# Substitutions in a minibinder against an Fe-S metabolism associated protein

The target was an Fe-S metabolism associated domain-containing protein from Pseudomonadota. Its binding site comprised a helical surface and an adjacent loop, and the binder was a 75-residue miniprotein with three helices.

Target sequence: MKPLPFSFERIKETFDFLQDWDARYHFITELGMKLPPLPTTDRSDRYRVPECMSTVYIRALRGSDGRYTFRGDSDTSTIKGVVAILLAMFDGRSAAEIEAFDADAAFEQLGLFEHLSPTRHVGVYAMVQRVKRQVQAVESTTAT

Starting binder sequence: MIKGIMNRVLRAFDRAEEAGKGKSKRIRKRARRRLKRKAKRIVKIMAKGPSEEDIDEKAVNKIFAEFDEIIKGLQ

The two are predicted to dock like this:
Amino acid sequence: MKPLPFSFERIKETFDFLQDWDARYHFITELGMKLPPLPTTDRSDRYRVPECMSTVYIRALRGSDGRYTFRGDSDTSTIKGVVAILLAMFDGRSAAEIEAFDADAAFEQLGLFEHLSPTRHVGVYAMVQRVKRQVQAVESTTAT
Amino acid sequence: MIKGIMNRVLRAFDRAEEAGKGKSKRIRKRARRRLKRKAKRIVKIMAKGPSEEDIDEKAVNKIFAEFDEIIKGLQ
């Protein structure tokens, strides 16, 4: 499975370069447009994040080397961009690295949560929990 | 059930914004931060088991009571 066409390191660099939040929002929207398409068969309740008010899908994909890549989508362009950032944080990591990764701290370092509604912030937290839960489920099946 | 619980969370944030009108920026920011932490606890409870049927509704309702206490403290 191909990795995402963007990296979290590059996203951080771009945020550091773009100090204006209108420019950052535009960049976030552009990232969402670069997400690889989620197959129609994956647009199901299995991959849904029901805690989000927007429609959000996330699917974890385990490679043969034990490293994960991701697909995701949303019906809201800003949230789709936030999904892209979140997936970039986890892309290419092992299950142990994903479990240990503090995504909330990473979003906080970007300053993004200060510019999301409280409900959207909680929705991002739910997305993170769903990523970790999917990875845990895949690992349990693989270990058995 | 999960969407219903999240709609209650949304309404609680709206109630808090209304109750915080006229309060200092510091007071509103602190209340918002406290409510976000409690909303994250609700999300954890909902995600704990494999299905919606496993959700500990008693624990969720207790946290909503804590929401109400914070909101009343803003009045």

Initially, binder helix 1 ran from the target loop around Glu51 to target Pro118, Thr119 and Val122. Helix 2 followed the target's helical surface past His121 and Tyr125 to Arg133. All structures and binding effects described here were computed, and none was measured. Each variant was made from, and compared with, the best design so far, termed the reference.

## Helix 1 and the centre of the interface

The M6Y substitution in helix 1 made computed binding go down sharply. Binder Met6 had rested against target Glu51, whereas the tyrosine variant could not be placed reliably on the target. A rigid aromatic ring probably did not fit the space occupied by the slender, flexible methionine, and the starting design remained the reference.

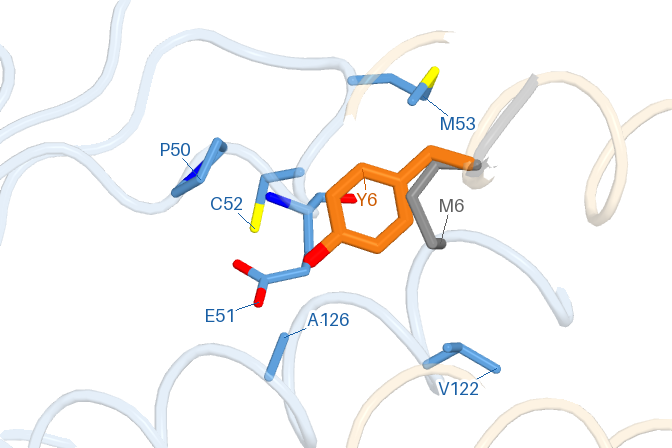
M6Y is laid onto the earlier pose near target Glu51, Met53 and Val122, with the old side chain in gray, the new one in orange and target residues in blue. The close-ups each come from a single predicted structure, whose polar contacts are dashed; a bond that most other predictions lack is treated as absent in the text.

With L10E, one turn along the helix, the modelled interaction got stronger. Leucine had packed against target Thr119, while glutamate only grazed that residue and target Met53, so the contacts did not explain the gain. A negative charge may have suited a binder rich in lysine and arginine. L10E was carried forward.

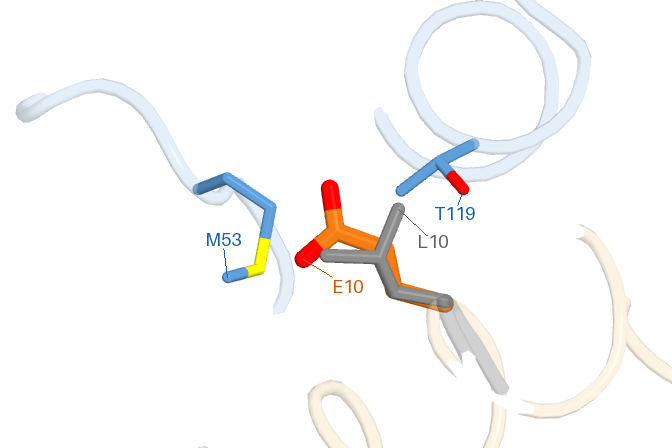
L10E is shown with target Met53 and Thr119.

The pair K3F+A39W, spanning helices 1 and 2, was predicted to be strongly deleterious and was discarded. Binder Lys3 had lain near the similarly charged target Arg48, and binder Ala39 against target Val122, but the variant yielded no dependable bound arrangement. Crowding by tryptophan was a plausible cause, although the two effects could not be separated.

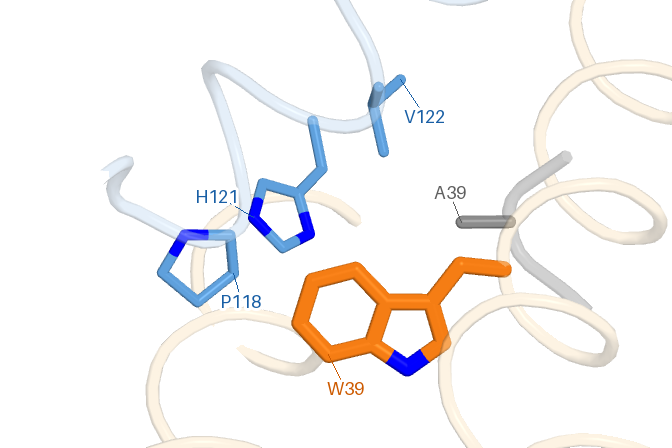
A39W is shown with target Pro118, His121 and Val122.

K3L, on its own, left the binder less likely to bind, by the model. Leucine removed the positive charge near target Arg48 and made only slight contact with target Met53. Any relief of repulsion was apparently outweighed, perhaps because a long, polar side chain better suited this edge of the site. The binder kept Lys3.

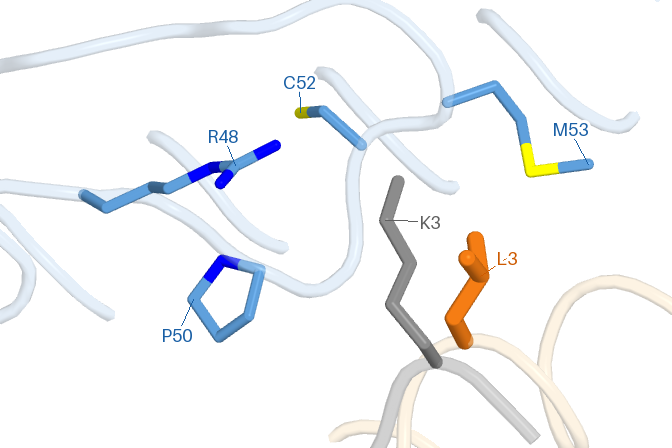
K3L appears beside target Arg48, Pro50, Cys52 and Met53.

## Along helices 1 and 2

When A47V was introduced at the end of helix 2, the modelled interface improved. Alanine had only brushed target Arg133 in the reference. Valine packed against target Gln129, Arg130 and Arg133, and its backbone formed a hydrogen bond to Arg133, while the backbone of binder Pro50 lost one. The branched side chain probably helped by covering the aliphatic portions of these long polar residues. This variant became the reference.

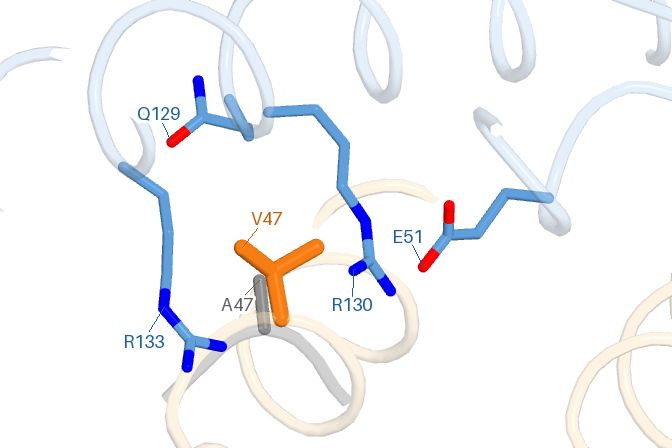
A47V is shown with target Gln129, Arg130 and Arg133.

M6Y was then tested alongside the retained L10E and A47V, and the modelled interaction got much weaker. Methionine had still packed against target Glu51, and tyrosine again left the placement of the binder uncertain. The same result in both backgrounds suggested a local constraint, and binder Met6 stayed.

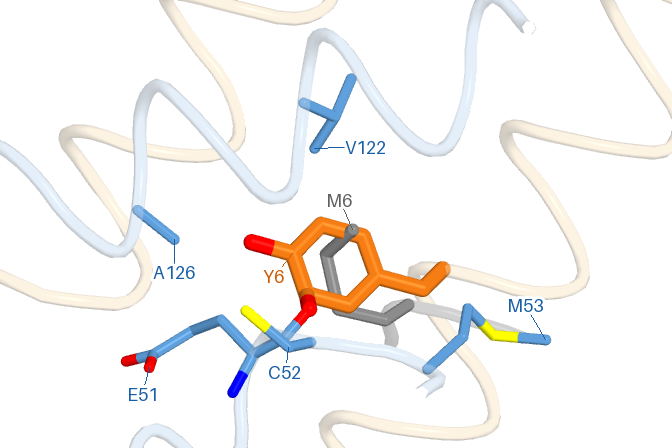
M6Y is shown among target Glu51, Cys52, Met53, Val122 and Ala126.

In helix 2, K38L was predicted to be neutral. Neither side chain made lasting contact with the target, which probably explained the tolerance for losing a charge. Nearby binder Lys40 stopped packing against target His121, without evident cost. The substitution was not retained.

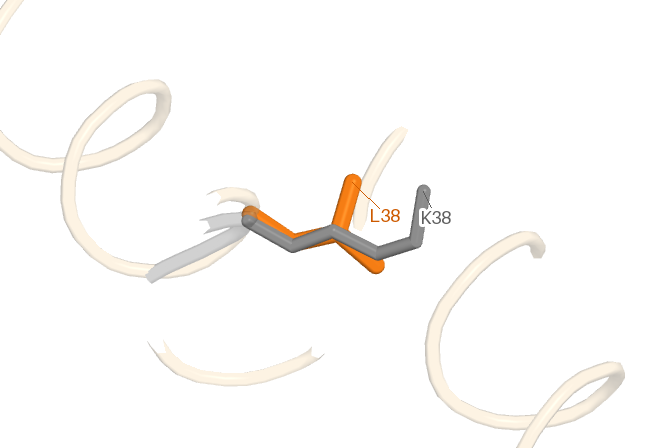
K38L is shown with no target residue close enough to be drawn.

Computed binding was essentially unchanged by N7K in helix 1. Asparagine and lysine both merely skimmed target Met53, which offered no partner for the added charge. The backbone of binder Pro50 regained its hydrogen bond to target Arg133, but the reference stood.

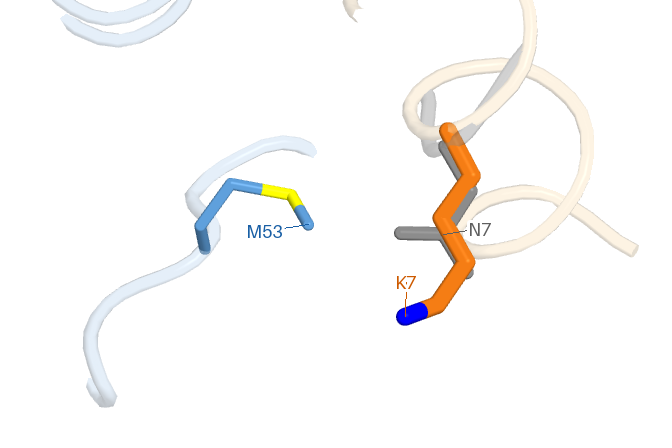
N7K appears beside target Met53.

After K44M in helix 2, the binder was about as likely to bind, by the model. Methionine preserved the packing of lysine against target Tyr125 and also reached target Gln129. Either long side chain seemed able to cover the aromatic ring, and the binder kept Lys44.

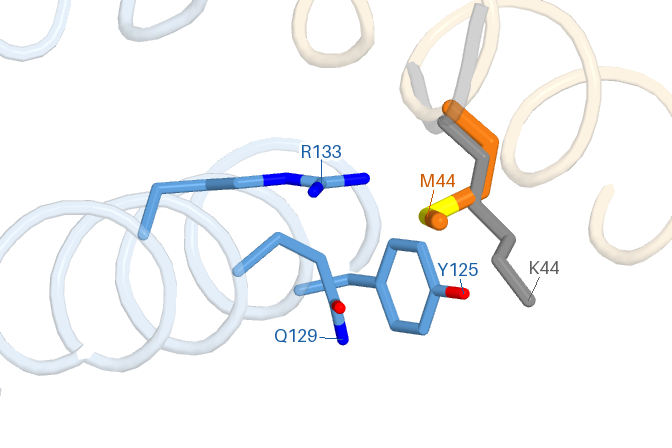
K44M is shown with target Tyr125, Gln129 and Arg133.

## Helix 2, the following loop and helix 3

With M46R, near the end of helix 2, the modelled interface deteriorated greatly. Methionine had lightly touched target Glu51 and Arg130. Arginine packed against the glutamate but brought its positive charge close to Arg130, and binder Lys40 lost its hydrogen bond and packing with target His121. Repulsion and these losses probably outweighed a new salt bridge between binder Glu52 and target Arg130. The variant was discarded.

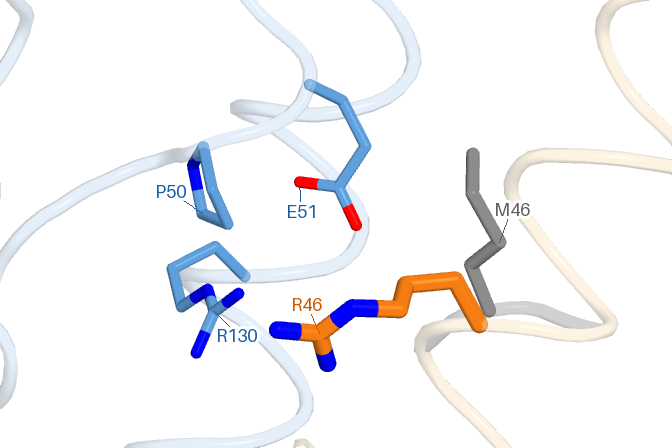
M46R is shown with target Pro50, Glu51 and Arg130.

The combination G49A+F67M made computed binding go up, and both substitutions entered the reference. In the loop after helix 2, alanine kept the backbone hydrogen bond that glycine had made to target Arg133. Binder position 67, in helix 3, had no persistent target contact before or after. The contacts therefore left the gain unexplained. A less flexible loop or altered packing within the binder might have contributed, but neither substitution was tested alone.

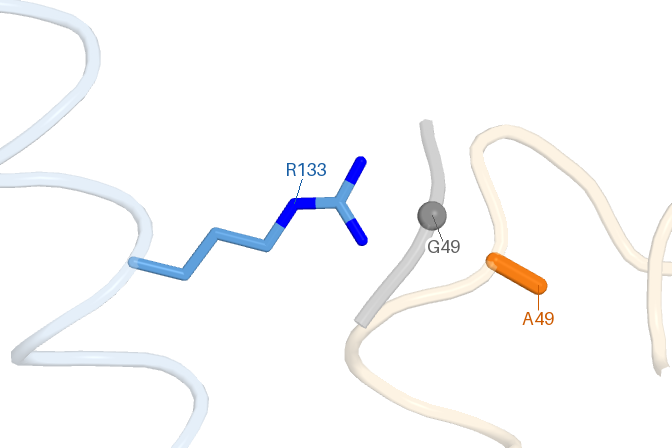
G49A appears beside target Arg133.

For A39S+K40R, in the middle of helix 2, the modelled interaction got weaker. Serine lay against target Val122 as alanine had. Arginine preserved the salt bridge to target Asp104 and the packing against target Tyr125, but formed a hydrogen bond to target His121 where lysine had packed against it. Either a hydroxyl beside nonpolar valine or the bulkier charged group could have been responsible, and neither was kept.

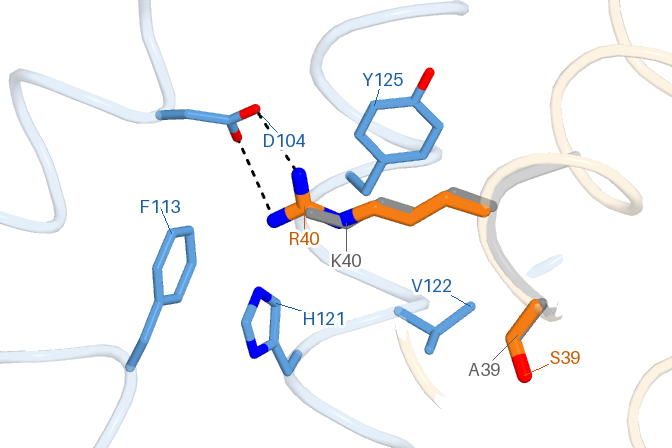
A39S+K40R is shown with target Asp104, His121, Val122 and Tyr125.

V43L, a turn further along helix 2, was predicted to be highly deleterious. Valine had sat against target Tyr125 and Ala126, and leucine additionally reached target Glu51 and Val122. The broader contact may have reflected crowding in a space that valine already filled, or the shielding of a charged group from water. The binder retained Val43.

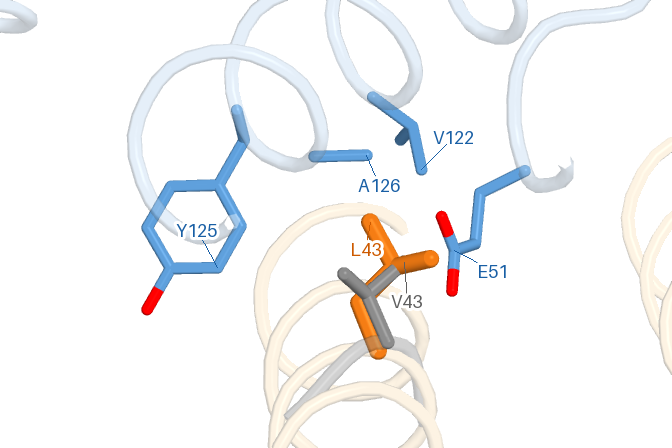
V43L is shown among target Glu51, Val122, Tyr125 and Ala126.

The loop substitution P50Q left computed binding about where it had been. Proline and glutamine each made only marginal contact with target Arg133, suggesting that neither the rigid ring nor the polar amide mattered much here. The reference was unchanged.

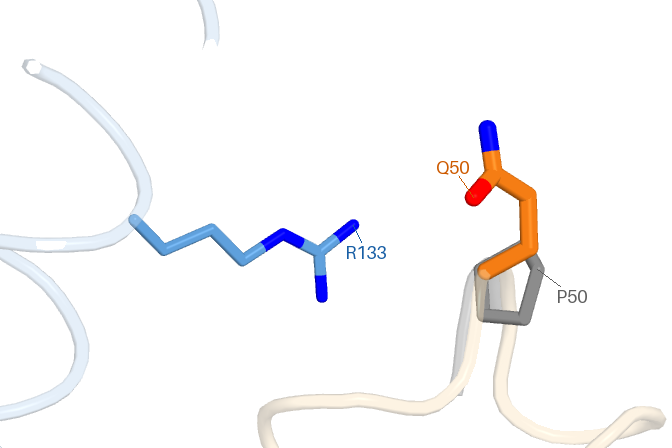
Binder substitution P50Q appears beside target Arg133.

A39L in helix 2 made the design far less likely to bind, by the model. Leucine reached target Tyr125 as well as Val122, and the binder shifted on the site. Binder Met6 gained packing with target Thr119 and Val122, as did binder Val9 with target Pro118. Meanwhile, binder Ile2, Phe13 and Lys36 lost their packing against target Glu51, Val122 and Pro118, respectively. The larger side chain seemed to act as a wedge, consistent with the earlier tryptophan variant, and alanine was kept.

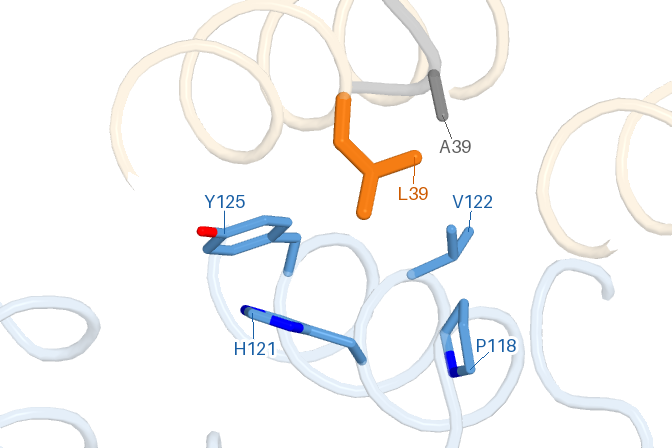
A39L is shown with target Pro118, His121, Val122 and Tyr125.

With M46Q+E57Y, the modelled interaction was about as strong as before, and the pair was not adopted. Glutamine replaced the faint contacts of methionine with a hydrogen bond to target Glu51, while binder position 57 in helix 3 formed no stable target contact as either residue. Binder position 46 thus appeared to tolerate an uncharged polar group better than arginine, although opposing effects within the pair could not be excluded.

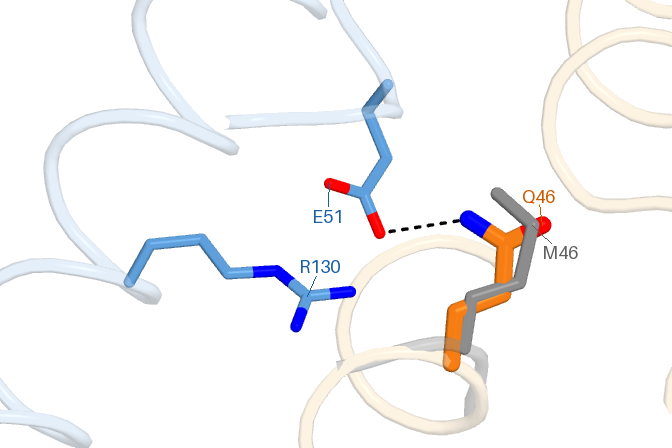
M46Q is shown with target Glu51 and Arg130.

## The interface as a whole

The best design carried L10E+A47V+G49A+F67M. Its predicted binding was far stronger than that of the starting design, and its interface was modelled with confidence.

Final binder sequence: MIKGIMNRVERAFDRAEEAGKGKSKRIRKRARRRLKRKAKRIVKIMVKAPSEEDIDEKAVNKIFAEMDEIIKGLQ

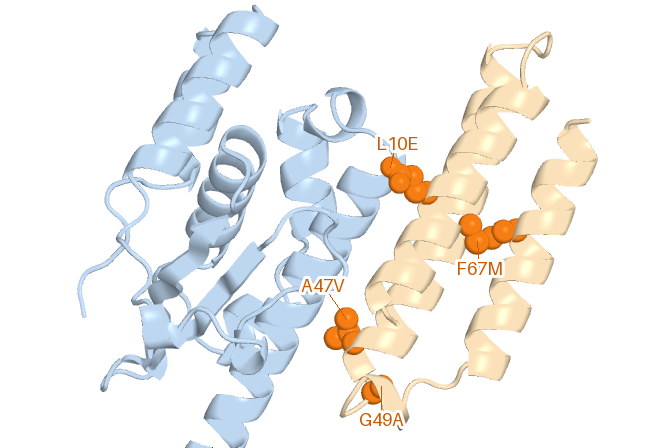
The final complex is shown with the target in pale blue, the binder in pale orange and the side chains that differ from the start as orange spheres.

On binder helix 1, the predictions favored nonpolar Ile2 and flexible Met6 against the target loop at Glu51, and aromatic Phe13 over target Pro118, Thr119 and Val122, although positions 2 and 13 were never varied. They preferred glutamate to leucine at binder position 10, which packed against target Thr119 in the final complex. They also preferred lysine to leucine at binder position 3, which there formed a hydrogen bond to the backbone of target Cys52.

On binder helix 2, the favored pattern was a small alanine at position 39 against target Val122, a compact valine at 43 against target Tyr125 and Ala126, and another valine at 47 against target Gln129, Arg130 and Arg133. Long side chains flanked these residues: binder Lys36 met target His121, binder Lys40 paired with target Asp104, and either lysine or methionine at 44 covered target Tyr125. The binder backbone at 47 and 49 held target Arg133 through hydrogen bonds.

The predictions argued against tyrosine at binder position 6, added bulk at 39 or 43, and arginine at 46 beside target Arg130. Overall, they favored side chains matched to the available space and local charge over those that simply touched more of the target.